# Side-chain edits in a minibinder against Blastocystis eIF4E

The target is translation initiation factor 4E (eIF4E) from Blastocystis.

Target sequence: MSAEKSQLNSAWCLWYESRKEVAEEEEEWGTQQKKVTSFSTVEDFWRVYNNILPASKLEPNHMYHFFKEGIQPSWEDEANANGGCWRFGIRPAEHLFEEKWMTLLLSVLGETLDPTGNSVCGISMVMKQKGARIELWMKSAEDVAAIATVGRRLRQLNVVDKKEKLEFRKHMGDVMYVL

Starting binder sequence: MKISISKEEFEEFIKRLRNYKLLLSSSEGFSKEEKRKLFRREIELIEPILEALGISVDEVEKEFFD

Computed backbone of the complex, before any changes:
Amino acid sequence: MSAEKSQLNSAWCLWYESRKEVAEEEEEWGTQQKKVTSFSTVEDFWRVYNNILPASKLEPNHMYHFFKEGIQPSWEDEANANGGCWRFGIRPAEHLFEEKWMTLLLSVLGETLDPTGNSVCGISMVMKQKGARIELWMKSAEDVAAIATVGRRLRQLNVVDKKEKLEFRKHMGDVMYVL
Amino acid sequence: MKISISKEEFEEFIKRLRNYKLLLSSSEGFSKEEKRKLFRREIELIEPILEALGISVDEVEKEFFD
């Protein structure tokens, strides 16, 4: 029985990336961003998410990106040219990792981190040996108010370990803010 | 701290909370209690705004969960 689907505020794309470097070679080997699929409803998101490897099970240097449709998860995209990201790690035990990651991801897709604006472009997660490195990508590194709002909400979500630095930096630039 | 928002901003925020709740409710990986806990976390992010409007976090949580 088909039911009407619940529209998200935006259409999103899931991307998968694996980064493997062959030793000694600095060519762009091992970096392959693949657009897995797009979705714009709650139901379609869960159909996608329930059929990919759980984030906690990704091998090191494998990545998921959830970005608004039309924005590539790359600083070369003009949508990200003047942007930046909040960066932090999630390193809890596996069960706590999934809770924190899901809390964060649902806030991104629900667009509650910048609840009256549209400053968030997407989120990247890179698996590491012990947990993940997170980048929450923002449209403009010059929008100080939005950056501050999102950063404070990230801390308030309790997804960033108190001992972890929450750093904002312009893409390909230096750290501009630390919370 | 006193926060002022427009009617349009508040309505947009409530719409986004509704979308978040739908995302959370459709999850198959969390218990009912875990879902309630996660949703409450989102409501708490706006507690200063709710207090300015005379609305408690408990009231919002109850309205969104039966």
């Amino acid at each position: 029985m088909s039911a009407e689907k619940s529209q998200l505020n935006s259409a999103w794309c899931l991307w998968y990336e694996s980064r493997k470097e062959v030793a000694e070679e600095e060519e762009e080997w091992g970096t392959q961003q693949k657009k897995v699929t797009s979705f714009s409803t709650v139901e379609d998101f869960w159909r996608v998410y329930n059929n990919i490897l759980p984030a906690s099970k990704l091998e090191p240097n494998h990545m998921y990106h959830f970005f608004k449709e039309g924005i590539q998860p790359s600083w070369e995209d003009e949508a990200n040219a003047n942007g930046g990201c909040w960066r932090f790690g999630i390193r809890p035990a596996e069960h706590l990792f999934e809770e924190k990651w899901m809390t964060l991801l649902l806030s991104v897709l629900g667009e509650t981190l910048d609840p009256t604006g549209n400053s968030v472009c997407g989120i990247s997660m890179v698996m590491k040996q012990k947990g993940a490195r997170i980048e929450l990508w923002m449209k403009s590194a010059e929008d100080v108010a939005a950056i501050a709002t999102v950063g404070r909400r990230l801390r308030q979500l309790n997804v960033v370990d108190k001992k972890e630095k929450l750093e904002f930096r312009k893409h390909m630039g230096d750290v501009m803010y630390v919370l | 701290m006193k926060i002022s928002i427009s009617k349009e901003e508040f309505e947009e925020f409530i719409k986004r909370l509704r979308n978040y709740k739908l995302l959370l409710s459709s999850s198959e990986g969390f218990s009912k209690e875990e879902k309630r806990k996660l949703f409450r976390r989102e409501i708490e992010l706006i507690e200063p705004i709710l207090e300015a409007l005379g609305i408690s976090v408990d009231e919002v949580e109850k309205e969104f969960f039966d």

All structures and binding outcomes here are computed predictions, not laboratory measurements.

## 1. E42K

E42K, in the binder's second helix, lowers predicted affinity. Lysine keeps the glutamate's hydrogen bonds to target S107 and T112 and lies against both residues, but binder L38 loses contact with target T103. Accommodating the longer side chain may disturb nearby packing. The starting design remains the incumbent.

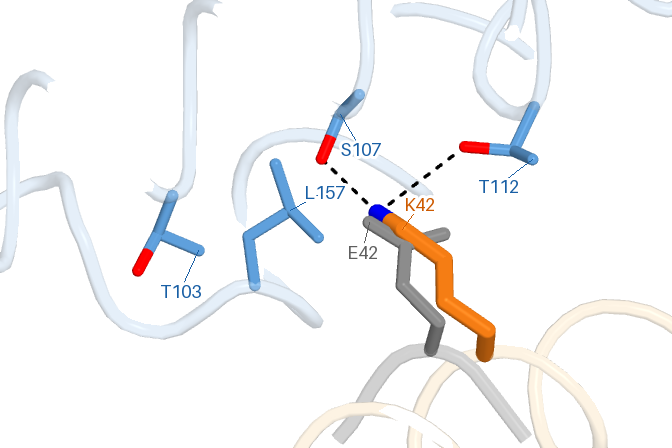
E42K beside target T103, S107, T112 and L157, with the old side chain gray, the new one orange and target residues blue. Only one of the repeated predictions is pictured each time, with dashes for its possible hydrogen bonds; some don't hold up in repeat predictions, and the text doesn't count them.

## 2. L23Q and E42L

With L23Q in the first helix and E42L in the second, the mutant is predicted to bind far more weakly. Binder L23 normally sits among target L8, V42, F45, L106 and L109, a hydrophobic pocket poorly suited to a polar amide. The mutant cannot be placed reliably on the target, however, and the two edits' effects cannot be separated.

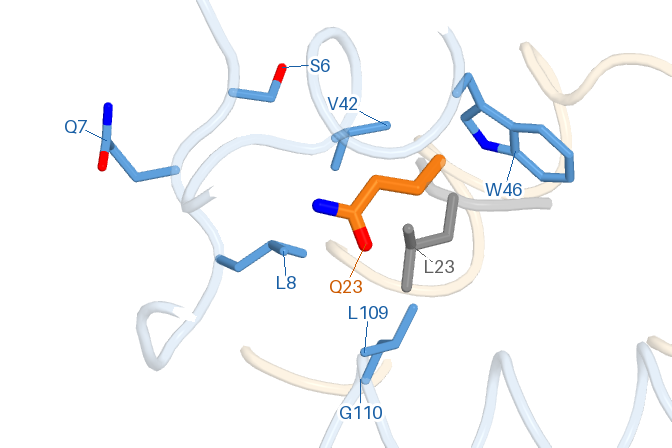
L23Q, overlaid on the incumbent's pose, near target L8, V42, W46 and L109.

## 3. R16D

The first-helix edit R16D scores far below the incumbent. Arginine hydrogen-bonds to target N118 and to the loop backbone at E111, D114, P115 and G117, whereas the mutant has no dependable binding mode. Short, negative aspartate probably fails because it cannot donate hydrogen bonds to backbone carbonyls.

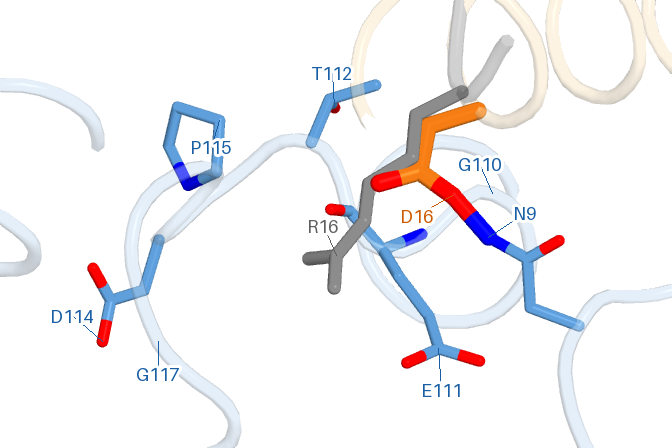
R16D beside target E111, D114, P115 and G117.

## 4. L22A and S26K

Pairing L22A with S26K, late in the first helix, makes the modelled interaction stronger. Alanine preserves leucine's contact with target V42. Where serine meets only target W46, lysine also reaches V42 and E43. Its length and positive charge plausibly suit this partly acidic surface, although either edit could supply the gain. Both are carried forward.

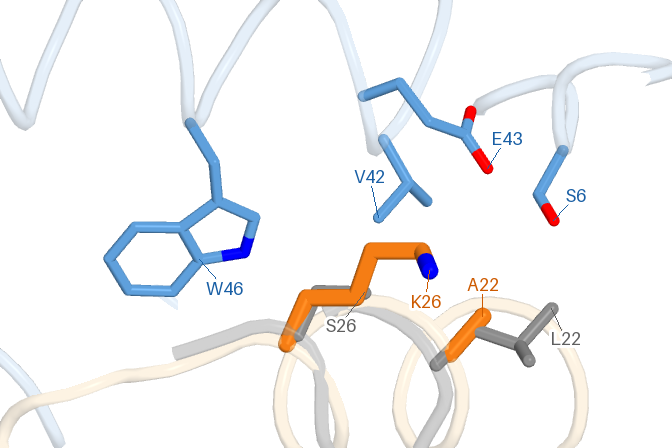
S26K and L22A with target S6, V42, E43 and W46.

## 5. K26D and S27T

Predicted affinity falls sharply with K26D and the adjacent loop edit S27T. Both positions still touch target W46, but aspartate gives up target V42 and E43, whose charge may repel it. Binder R16 also loses its hydrogen bond to target N118, and binder I46 its contact with target P115. Threonine's share of the loss is unknown.

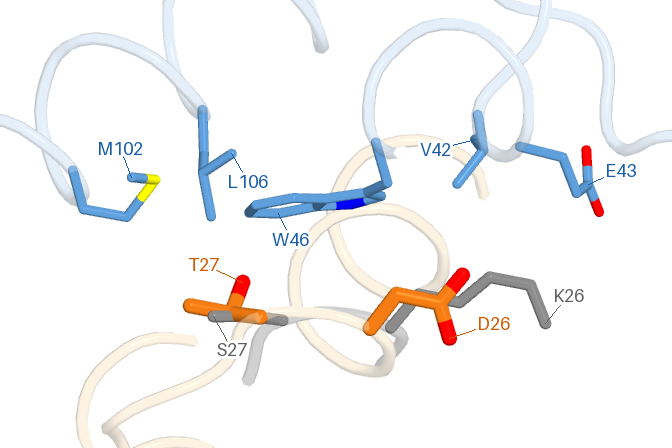
K26D and S27T near target V42, E43 and W46.

## 6. F30Y and L45D

A mutant carrying F30Y in the loop and L45D in the second helix is expected to be a much weaker binder. The ring at position 30 retains target M102 but leaves E99. Position 45 retains target Q156 but loses L157 and a backbone hydrogen bond to R153. Binder L38 and R41 also disengage from target T103 and L157, respectively. Replacing leucine with a charge may loosen this helix, though the tyrosine could contribute.

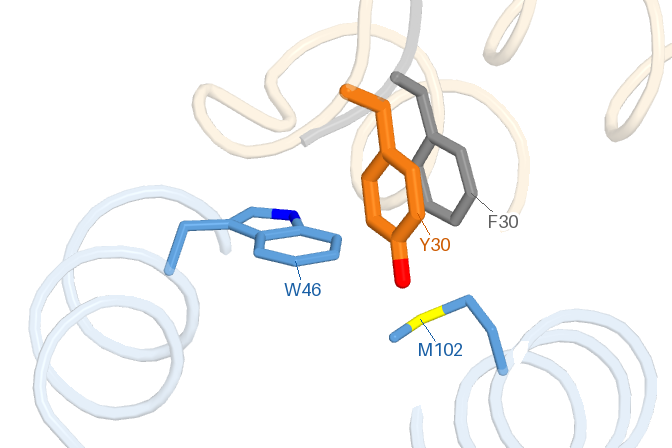
F30Y near target W46 and M102, with the old binder overlaid on the new pose.

## 7. L23R and E42F

Together, L23R and E42F make the modelled interaction far weaker. No trustworthy placement emerges, so the new contacts are unknown. Arginine would bring a charge into the target's hydrophobic pocket, while phenylalanine would put a bulky ring beside target S107 and T112. Either could be responsible.

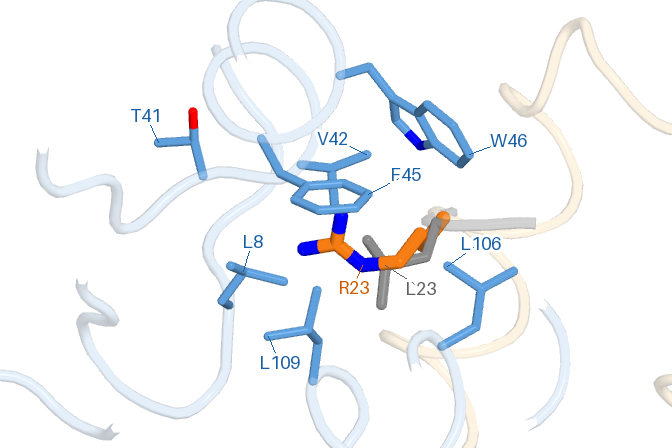
L23R, overlaid on the incumbent's pose, among target L8, V42, F45, L106 and L109.

## 8. E28K and E42D

The combination of E28K and E42D scores below the incumbent. Binder loop position 28 loses only a marginal contact with target N50. The shorter acid at 42 trades hydrogen bonds with target S107 and T112 for a salt bridge and backbone hydrogen bond with R153. Binder L45 now rests against R153 instead of hydrogen-bonding to it, and binder I46 leaves target P115. The new salt bridge apparently cannot offset the other changes.

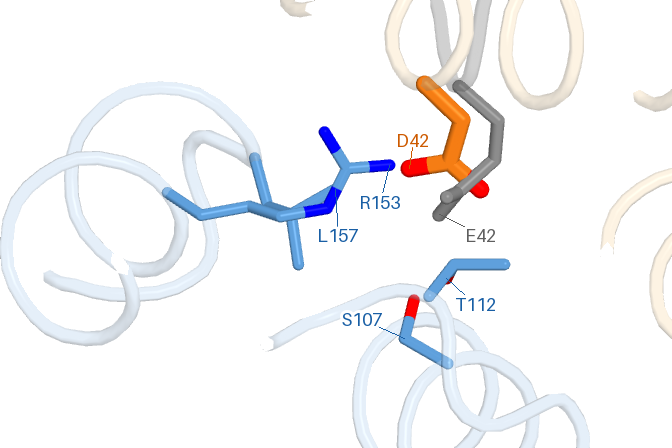
E42D with target S107, T112, R153 and L157.

## 9. E42A

With E42A, predicted affinity rises. Alanine surrenders the hydrogen bonds to target S107 and T112 and makes no lasting contact, while binder E12 loses its hydrogen bond to target N9. In exchange, binder Y20 gains contact with target T112, and binder L45 with target R153. A small, neutral residue may let its neighbours settle while avoiding the cost of partly burying a charge. This mutant becomes the incumbent.

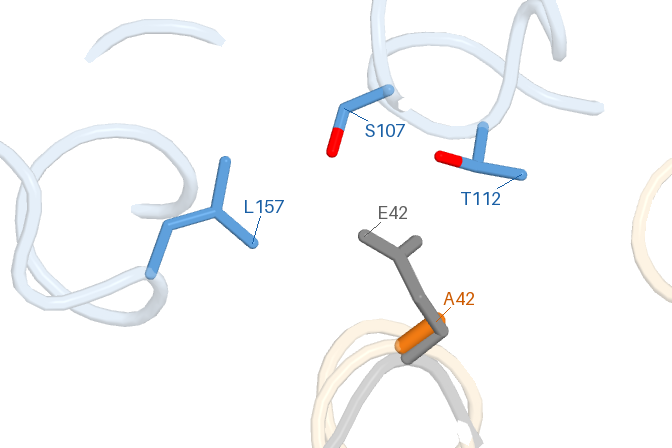
E42A beside target S107, T112 and L157.

## 10. F13Y

The first-helix mutant F13Y is predicted to bind much more weakly. Phenylalanine only grazes target P115, whereas tyrosine lies against both T112 and P115. These contacts do not explain the loss, and the incumbent stands.

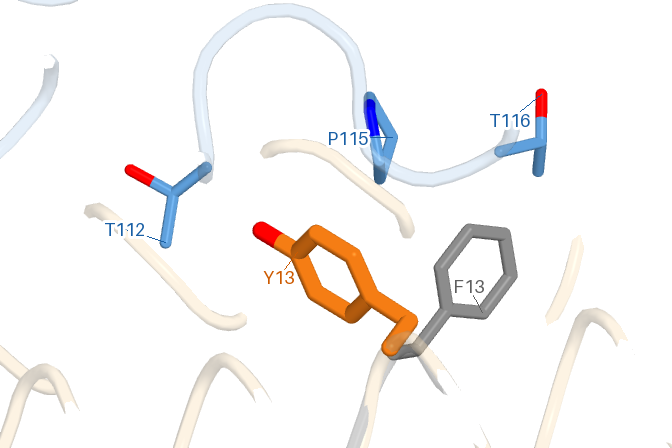
F13Y near target T112, P115 and T116.

## 11. F13Y and S25D

When F13Y is accompanied by S25D, also in the first helix, the design is predicted to bind more tightly than the incumbent. In place of phenylalanine's faint contact with target P115, tyrosine touches target T112 and hydrogen-bonds to its backbone. Binder L24 loses contact with target L106.

Only S25D distinguishes this mutant from the previous one, yet neither serine nor aspartate at 25 steadily touches the target. Its effect is presumably indirect, perhaps a shift in how the helix sits. Both edits are kept.

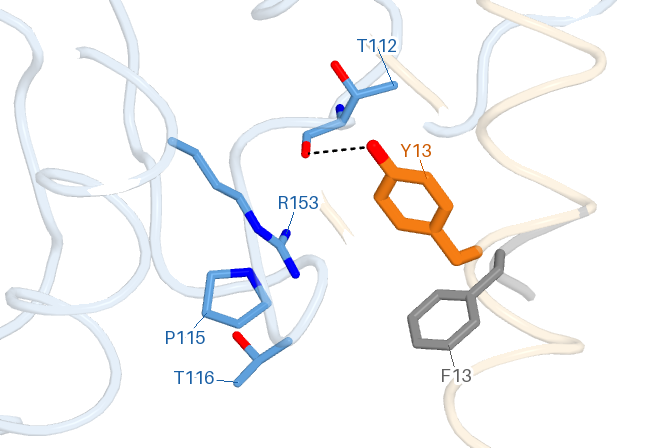
F13Y in the double mutant, with target T112, P115, T116 and R153.

## 12. R16H and K26G

R16H with K26G leaves predicted affinity about unchanged. Glycine loses lysine's contacts with target V42 and E43, including a salt bridge to the latter, and only brushes W46. Histidine stays against target E111 and replaces arginine's hydrogen bond to the D114 backbone with bonds to N9 and the E111 backbone. It also removes a positive charge from near target R153. Gains and losses may cancel, and neither edit is adopted.

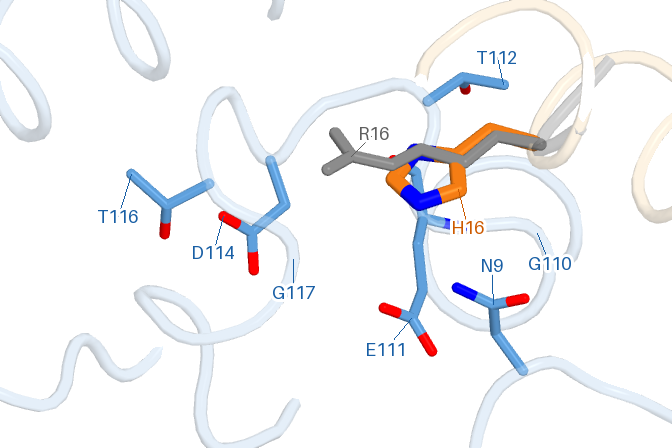
R16H beside target N9, E111, T112 and D114.

## 13. K26Y and P48Q

The modelled interaction gets weaker with K26Y and the second-helix edit P48Q. Tyrosine covers target V42, E43 and W46 as lysine does, but offers E43 a hydrogen bond instead of a salt bridge. Glutamine loses proline's slight contact with target R152. The cost could lie in the missing charge pair or in an altered helix shape.

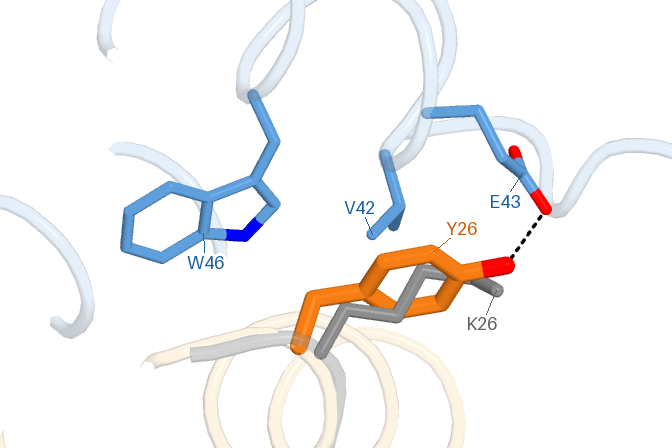
K26Y against target V42, E43 and W46.

## 14. I46Q

I46Q, in the second helix, is expected to give a weaker binder. Isoleucine scarcely reaches target R153, whereas glutamine hydrogen-bonds to it and to the target T112 backbone. Binder E12 also regains its bond to target N9. However, binder Y13 loses both its hydrogen bond and its packing with T112, suggesting that glutamine displaces a more useful partner.

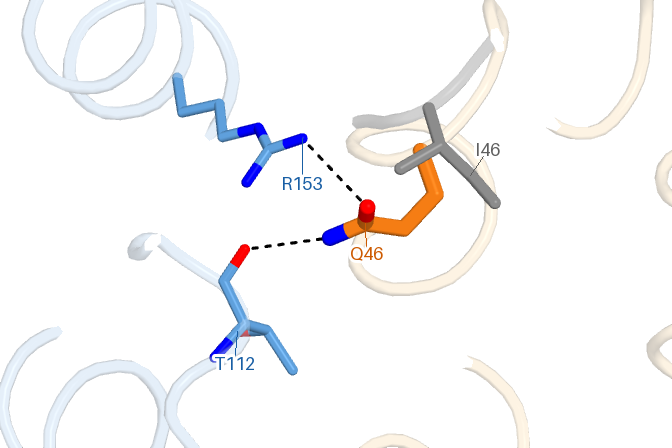
I46Q with target T112 and R153.

## 15. Y13F

The reversion Y13F scores below the incumbent. Without its hydroxyl, the ring loses the hydrogen bond to target T112 and moves to P115. Binder L45 also leaves T112, and new contacts from binder E9 and R16 to target T116 and P115, respectively, do not compensate. With binder D25 present, the hydroxyl appears to help anchor the target loop, so Y13 stays.

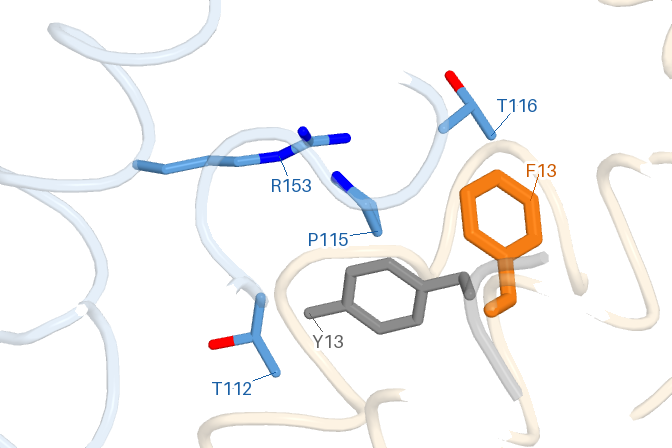
Y13F near target T112, P115, T116 and R153.

## The final design and what the target favors

The best design is mutant 11, which carries F13Y, L22A, S25D, S26K and E42A. It has a confidently modelled interface and is predicted to bind far more tightly than the starting design.

Final sequence: MKISISKEEFEEYIKRLRNYKALLDKSEGFSKEEKRKLFRRAIELIEPILEALGISVDEVEKEFFD

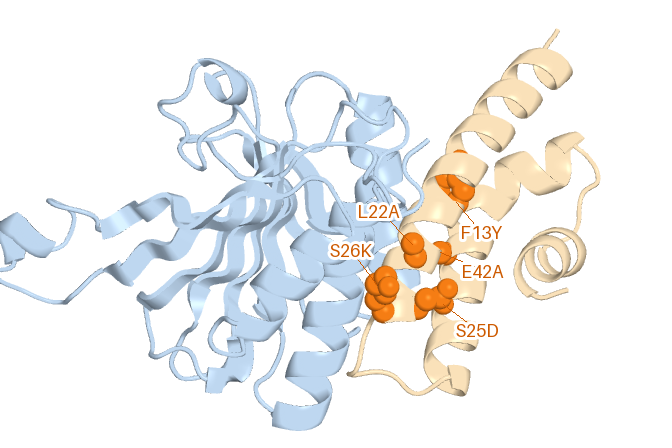
The final complex, with the target pale blue, the binder pale orange and side chains that differ from the start as orange spheres.

The predictions favor a hydrophobic centre, with binder L23 in the pocket around target F45 and L109, and binder Y20 against target L106, S107 and T112. Binder F30, L38 and L45 extend this surface toward target M102, T103 and Q156, respectively. Polar or charged replacements at 23 and 45 look best avoided, although each is tested only alongside another edit.

Around that centre, the predictions favor a hydrogen-bond donor at binder position 16, where aspartate is very costly, and small, neutral alanine at 42 over a charged residue. Lysine at 26, introduced with alanine at 22, suits the surface around target E43, though glycine is tolerated alongside R16H. Tyrosine at 13 is favored with aspartate at 25 and strongly disfavored without it. Extra polar contacts at binder positions 42 and 46 bring no predicted benefit in these mutants, so a new bond should be weighed against what its neighbours lose.